# Substitutions in a nanobody directed at a HIT domain protein

A helical glutamate, ringed by polar side chains of the starting nanobody, marked the site examined on a HIT domain-containing protein from a Chloroflexota bacterium. All structures and effects described here were predicted computationally and have not been verified by measurement.

Target: MCAEGRPERVGRNERIFTGETLDAYLVREDVGQRGYTHAIWRGRHVADPTELSDDEAAAYFREVLRVGRALERHYRPAKLNLEMLGNTVPHLHTHLVPRYVDDESPGVPAAFMSARTKGPLLPADEFEHEVRTLRELLAR

Starting nanobody: QVQLVESGGGLVRTGGSLRLSCAASGSISGSTPRKWYRQAPGLQREWIATIYSGARPGYASSVEGRFTGSRENEETVYLYLNNLEPEDTAVYYCEVYSYRSGVIYWGQGTQVTVSS

The two are predicted to dock like this:
Amino acid sequence: MCAEGRPERVGRNERIFTGETLDAYLVREDVGQRGYTHAIWRGRHVADPTELSDDEAAAYFREVLRVGRALERHYRPAKLNLEMLGNTVPHLHTHLVPRYVDDESPGVPAAFMSARTKGPLLPADEFEHEVRTLRELLAR
Amino acid sequence: QVQLVESGGGLVRTGGSLRLSCAASGSISGSTPRKWYRQAPGLQREWIATIYSGARPGYASSVEGRFTGSRENEETVYLYLNNLEPEDTAVYYCEVYSYRSGVIYWGQGTQVTVSS
């Protein structure tokens, strides 16, 4: 995360927003939660949000919310979960997980977060369309 | 196991309309998107629409504005094909991914033929 600069892609995930404090990547794997996105802190190495200064935290969270609102406008979820976990990757990032009324387990955290759920990659045409749409929303 | 059955294909004239349906039987998550593909003779299978349960459908640029997807319930989705053109002639397939089984399921397809 922090050692790789600010790549256009992280794995199969495409950057949809280049912010002042973070890059946001739309996840291409189908994990059962449409619009699943990673917001990755950019700058000095920070593992946990409590290491941020007040100014850094405000700027970071403002940009997380900007990404979140674009996801809400496009996907119209019932709820957006924001999760800062970091148990495996010790670099500050936020999972933006849209939740839908017809989720299998709507009252608990999404299953893919704790299970090895393997979904197929979204078709390239579909994924490129989603990336383009979100980039347009985030440019506004 | 999941089984998908498409129906509603047929022969129509240019400018005509059809309603395709995709009925699923077996265990699928209510949040699982249902996808529509088509395959014209001699061409590769082409993604054309994704029907989400909670979000607006996604469409390929080739059909946007003419095709409309909707979800009837957890089992059945529709694809309304309007202002059909001869290049829309294809076998139309429905697809779903099962998180429980880890398998992509396809229907057998329904033929749409658009005559001039």

Numbering is sequential along each chain, not by an antibody scheme. Target Glu126 formed a salt bridge with binder Lys35 in CDR1 and hydrogen bonds with Thr50 and Tyr52 in CDR2, while CDR3 lay against the target loops around Gly32 and Gly119. Each variant was made from, and compared with, the best design so far, termed the template. All substitutions were in the binder.

## R56P and Y99F

Arg56 had no stable contact, whereas Tyr99 hydrogen-bonded to target Asp30 and the Gly32 backbone. In the predictions, the pair appeared to boost binding, and this variant became the template. The Pro56 backbone bonded to target Arg34 and its ring met Tyr75, while Phe99 lay between target Val31–Gly32 and Thr117–Gly119. Broader packing may have offset the lost hydroxyl.

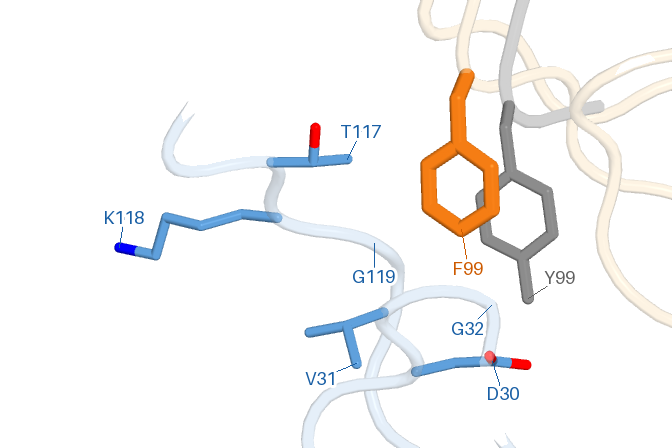
Y99F beside target Asp30–Gly32 and Thr117–Gly119, with the old side chain gray, the new one orange and target residues blue. Each close-up shows one of several predicted models, with close polar atoms joined by dashes; the description keeps to bonds found in a majority of the models.

## Y97R and F99R

Tyr97 bonded to the target Lys118 backbone and rested on Gly119 and Pro120, while Phe99 spanned two target loops. The predicted effect on binding was detrimental, and the template was kept. Arg97 paired with target Asp30 and Arg99 bonded to the Gly32 backbone, but the binder shifted and its Lys35 lost a salt bridge to Asp30. The new polar contacts probably did not repay the lost aromatic packing.

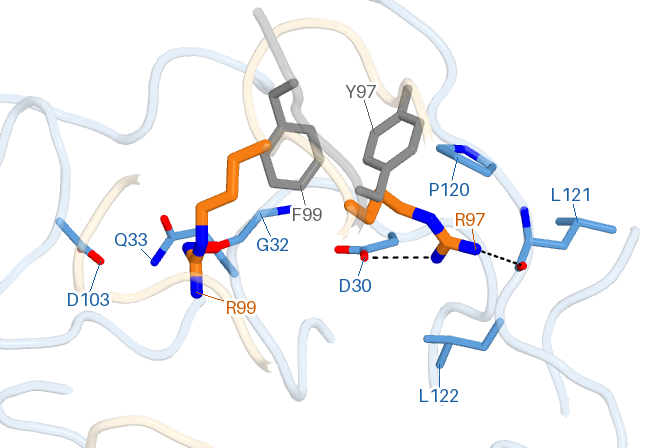
Y97R and F99R near target Asp30, Gly32 and Pro120, with the old binder superposed on the new pose.

## G30H and T50N

The Gly30 backbone bonded to target Glu104, and Thr50 to Glu126. According to the structural model, the substitutions greatly decreased binding, and they were discarded. No reliable complex emerged. Asparagine may have suited Glu126 less well than the threonine hydroxyl, or histidine may have strained CDR1.

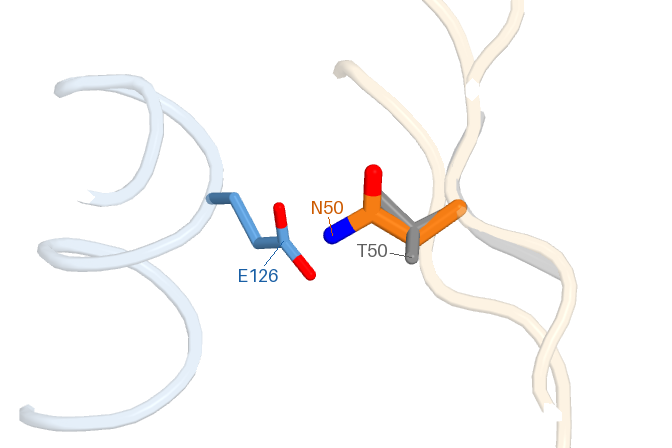
T50N beside target Glu126, with the variant superposed on the earlier pose.

## Y52S and A55W

Tyr52 lay against target Arg34 and bonded to Glu126, and Ala55 touched target Tyr100. The predicted affinity exceeded that of the template, and both substitutions were carried forward. Ser52 made no lasting contact, but Trp55 packed against target Arg34, Tyr75 and Tyr100. Its broad indole, well suited to arginine and aromatic neighbors, plausibly compensated for the missing tyrosine.

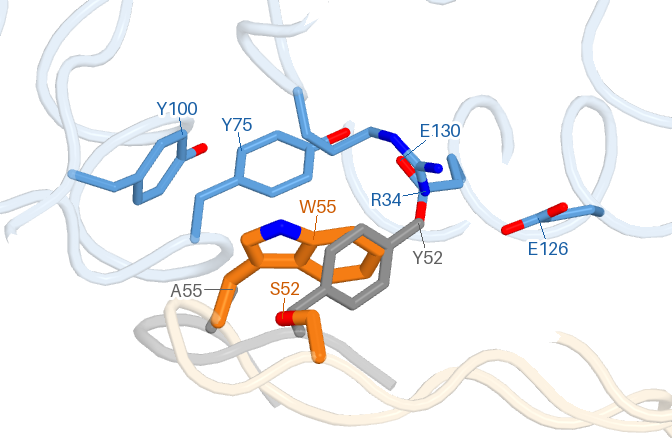
Y52S and A55W among target Arg34, Tyr75, Tyr100 and Glu126.

## T32I, W55A, P56A and F99Y

Thr32 touched target Asp30, Trp55 and Pro56 shared target Tyr75, and Phe99 covered the loops around Gly32 and Gly119. Computationally, this variant bound far less favorably than the template and was dropped. In a shifted pose, Ile32 and Ala56 only grazed the target, Ala55 retained just Tyr75, and Tyr99 just Asp30 and Gly32. Thinner packing was a likely cause, although no substitution was tested alone.

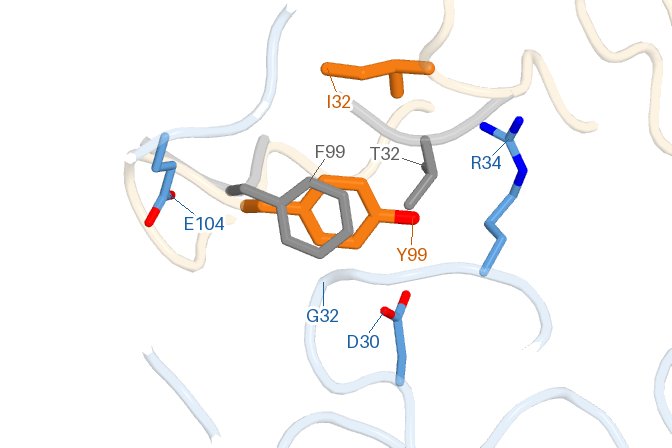
T32I and F99Y near target Asp30, Gly32 and Arg34, with the old binder superposed on the new pose.

## S53R and W55G

Ser53 hydrogen-bonded to target Asp102, and Trp55 covered target Arg34, Tyr75 and Tyr100. The pair appeared to strengthen modelled binding and entered the template. Arg53 packed against Asp102 with a hydrogen bond between their backbones, while Gly55 made little contact. Binder Gly30 and Pro56 regained backbone bonds to target Glu104 and Arg34, respectively, suggesting that a better main-chain fit outweighed the lost indole.

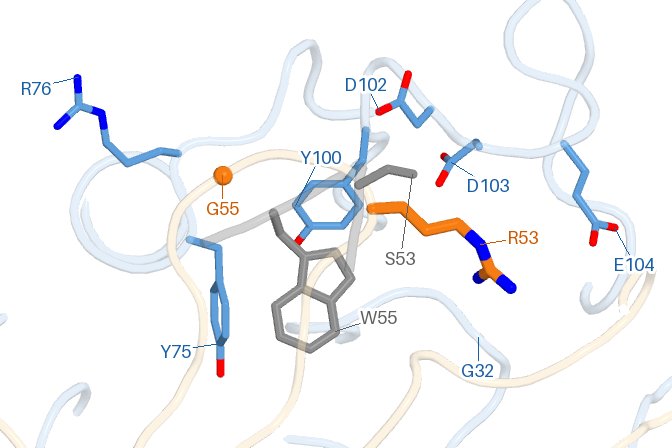
S53R and W55G near target Tyr75, Tyr100 and Asp102, with the old binder superposed on the new pose.

## S31Y, Y97R, F99W and I104V

Ser31 and Ile104 lightly touched target Glu104 and Pro120, respectively, and Tyr97 and Phe99 both lay along the target Gly119 loop. The computed effect on binding was severely detrimental, leaving the template unchanged. The variant could not be placed with confidence. Altering both CDR3 aromatics may have spoiled their fit.

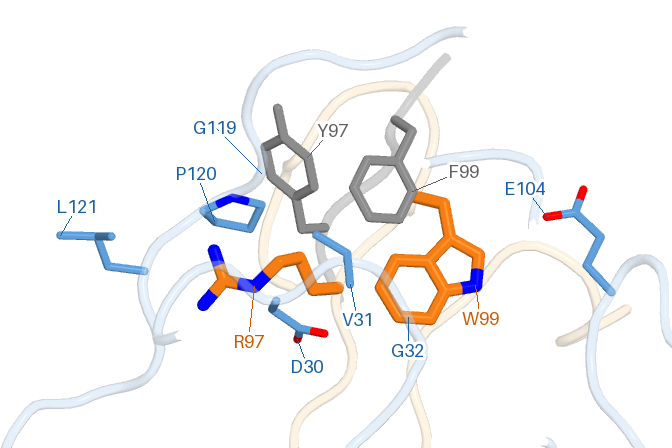
Y97R and F99W near target Asp30, Gly32, Gly119 and Pro120.

## G58E and Y97F

Gly58 grazed target Arg34, and Tyr97 bonded to the target Lys118 backbone. The model indicated a large decrease in binding, and neither substitution was kept. Without a dependable pose, the cause remained open: phenylalanine lacks the hydroxyl that probably made that bond, and glutamate adds bulk and charge facing a largely acidic site.

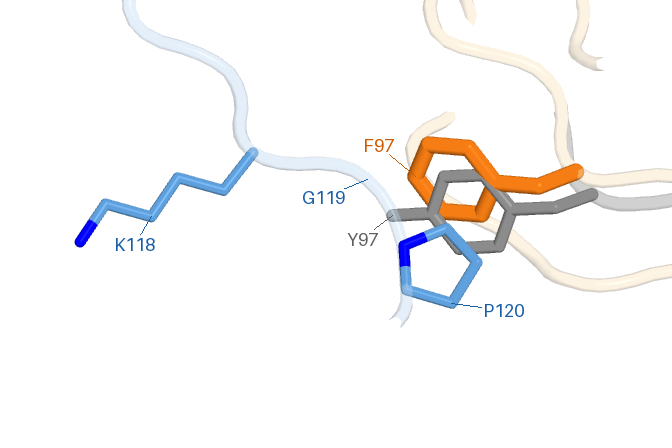
Y97F beside target Lys118, Gly119 and Pro120.

## P56E and F99L

Pro56 bonded through its backbone to target Arg34 and touched Arg76, while Phe99 bridged the target's Gly32 and Gly119 loops. The expected affinity trailed far behind that of the template, which was retained. No convincing complex formed, perhaps because CDR2 lost the rigidity of proline or because leucine could not replace a flat ring.

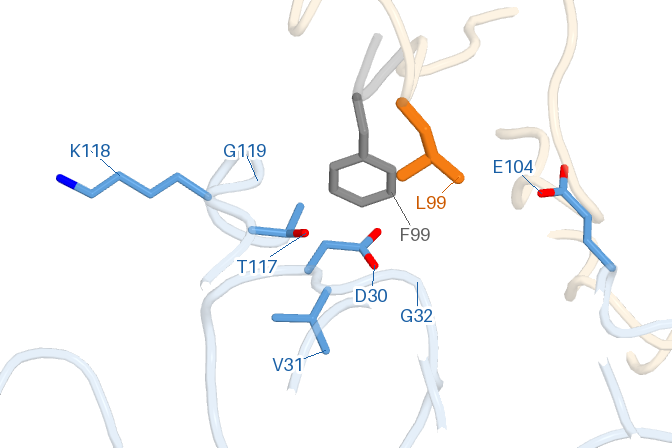
F99L between target Asp30–Gly32 and Thr117–Gly119, with the variant superposed on the earlier pose.

## P56K and G58A

Pro56 contacted target Arg34 and Arg76, and Gly58 lay at the edge of Arg34. In the computation, this variant bound much less favorably than the template and was set aside. Its placement was uncertain. Since alanine, glutamate and lysine at position 56 all accompanied large losses, removing proline may have mattered more than charge, though each came with other substitutions.

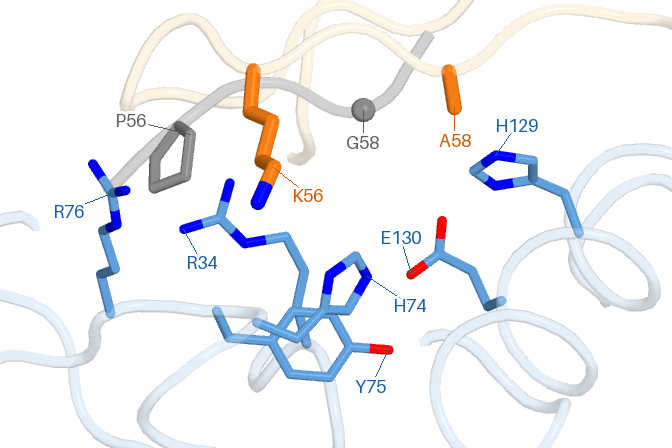
P56K and G58A near target Arg34, Tyr75, Arg76 and Glu130.

## P33Y and K35E

Pro33 rested on target Gly32, and Lys35 touched target Pro123 and paired with Glu126. The substitutions appeared to compromise predicted binding severely and were not retained. No trustworthy pose resulted. Replacing the partner of Glu126 with another carboxylate probably turned attraction into repulsion, although the bulkier Tyr33 may have contributed.

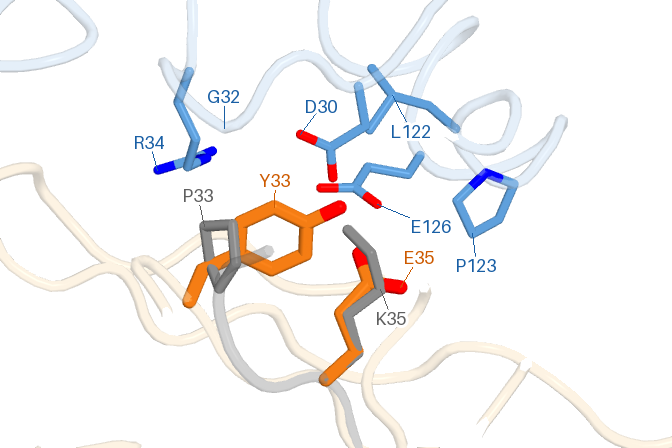
P33Y and K35E near target Gly32, Pro123 and Glu126, with the variant superposed on the earlier pose.

## G30R, P33N, K35R and F99R

Gly30 bonded to target Glu104, Pro33 and Phe99 shared target Gly32, and Lys35 paired with Glu126. The modelled effect on binding was unfavorable, so the template stood. Arg35 preserved the salt bridge, and Asn33 and Arg99 hydrogen-bonded to target Asp30, but Arg30 found no steady partner. As in the earlier F99R variant, hydrogen bonding seemed a poor exchange for ring packing.

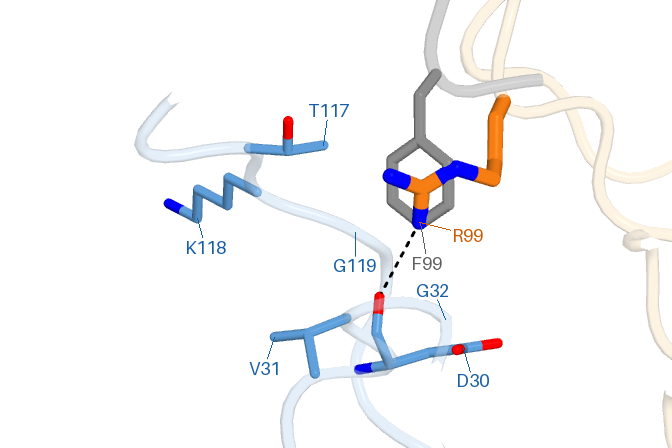
F99R beside target Asp30–Gly32 and Thr117–Gly119.

## P33E, R34M, S52Y and F99Y

Pro33 and Phe99 packed against target Gly32, with Phe99 extending to Thr117–Gly119. Ser52 scarcely reached the target, and the binder's own Arg34 had no stable contact. According to the model, the substitutions increased binding, and the variant became the template.

The pose shifted. Glu33 formed a salt bridge with target Arg34, despite lying near the like-charged Asp30. Tyr52 packed against target Arg34 and Tyr75 and bonded to Glu130, Tyr99 bonded to the target Glu104 backbone, and Met34 made no steady contact. These gains presumably outweighed the backbone bonds lost by binder Gly30, Arg53 and Pro56, but no single substitution could be credited.

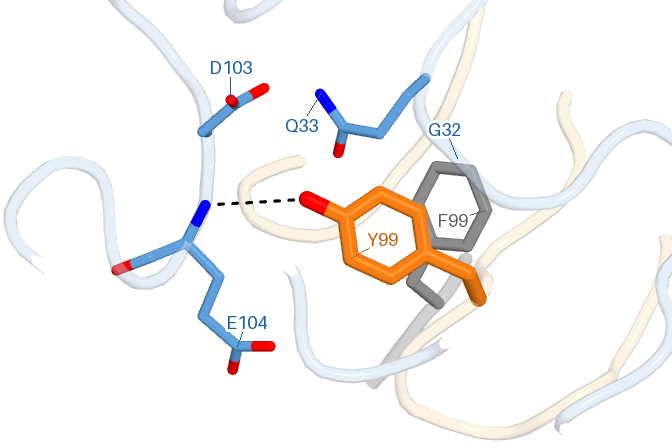
F99Y near target Gly32 and Glu104, with the old binder superposed on the new pose.

## T50E and Y59S

Thr50 hydrogen-bonded to target Glu126, and Tyr59 brushed target His129. The predicted affinity fell far below that of the template, and the variant was rejected. No reliable pose was obtained. Glu50 would be expected to repel Glu126, and the earlier loss with T50N also hinted at a preference for a small hydroxyl side chain.

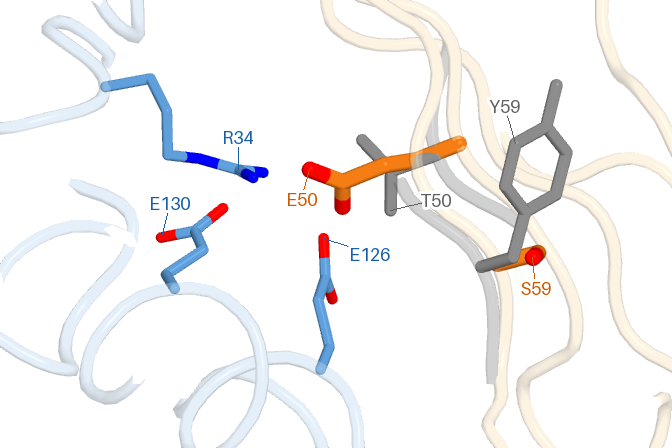
T50E and Y59S near target Arg34, Glu126 and Glu130, with the variant superposed on the earlier pose.

## K35Q, Y52H, Y97H and I104P

Lys35 and Tyr52 engaged target Glu126 and Glu130, respectively, while Tyr97 and Ile104 packed against target Pro120. Computationally, the variant bound far worse than the template and was discarded. It had no well-defined placement. Loss of the lysine charge, smaller rings or a proline distorting CDR3 could each have been responsible.

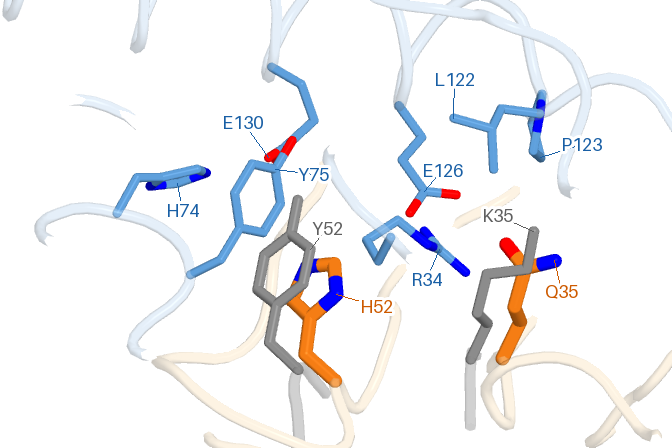
K35Q and Y52H near target Arg34, Tyr75, Glu126 and Glu130.

## T32N and R53T

Thr32 hydrogen-bonded to target Asp30. Arg53 paired with target Asp102 and Asp103, lay on Tyr100 and bonded to the Gly32 backbone. The substitutions appeared to weaken predicted binding greatly, and the template was kept. No credible complex emerged, plausibly because a short, neutral threonine could not replace arginine at the acidic loop, although T32N was not tested separately.

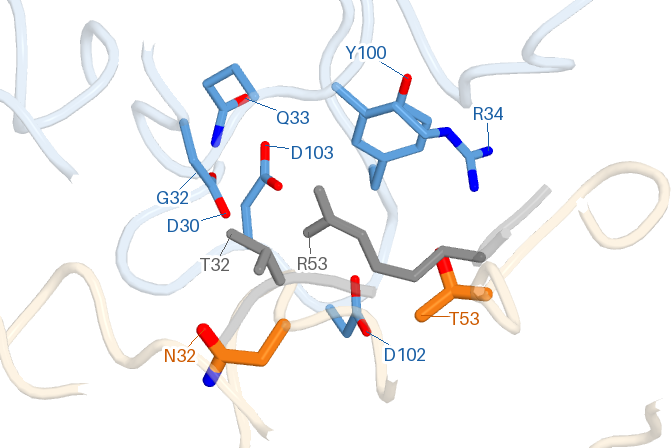
T32N and R53T near target Asp30, Gly32, Tyr100, Asp102 and Asp103.

## Final design

The best design was the variant produced by P33E, R34M, S52Y and F99Y. It had a confidently modelled interface and was predicted to bind far better than the starting nanobody. Because positions 52 and 99 had returned to tyrosine, its net substitutions were P33E, R34M, S53R, A55G and R56P.

Final nanobody: QVQLVESGGGLVRTGGSLRLSCAASGSISGSTEMKWYRQAPGLQREWIATIYRGGPPGYASSVEGRFTGSRENEETVYLYLNNLEPEDTAVYYCEVYSYRSGVIYWGQGTQVTVSS

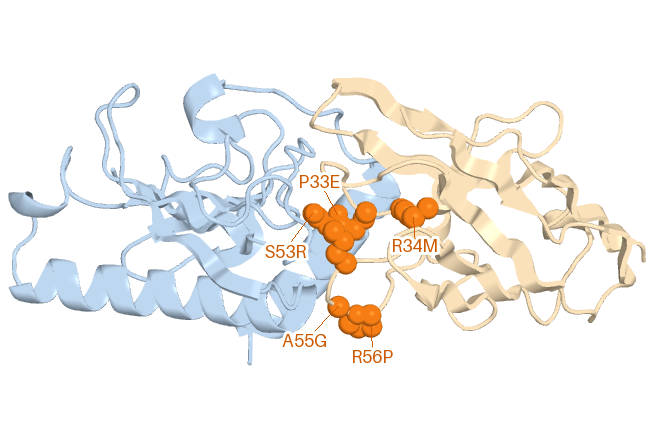
The final complex, with the target pale blue, the binder pale orange and side chains that differ from the start as orange spheres.

## What the predictions favored

The predictions favored positive charges and hydrogen-bond donors facing the target's carboxylates. Binder Lys35 and Thr50 engaged Glu126, Thr32 engaged Asp30, the long Arg53 reached Asp102 and Asp103, and binder Arg100 paired with Glu104. An acidic side chain was accommodated at position 33, where it could pair with target Arg34.

Aromatic rings supplied much of the packing. Binder Tyr52 lay against target Arg34, Tyr75 and Glu130, framework Tyr37 and Trp47 covered the region around Pro123, and Tyr97 rested on Gly119 and Pro120. Position 99 accepted phenylalanine or tyrosine, depending on the accompanying substitutions. In CDR2, the best designs kept glycine at 55 and 58 and proline at 56.

The predictions disfavored variants that placed acids at 35 or 50, put arginine at 99, replaced Tyr97 or Pro56, or shortened Arg53. Because substitutions were always made in groups, these preferences for individual positions remain inferences.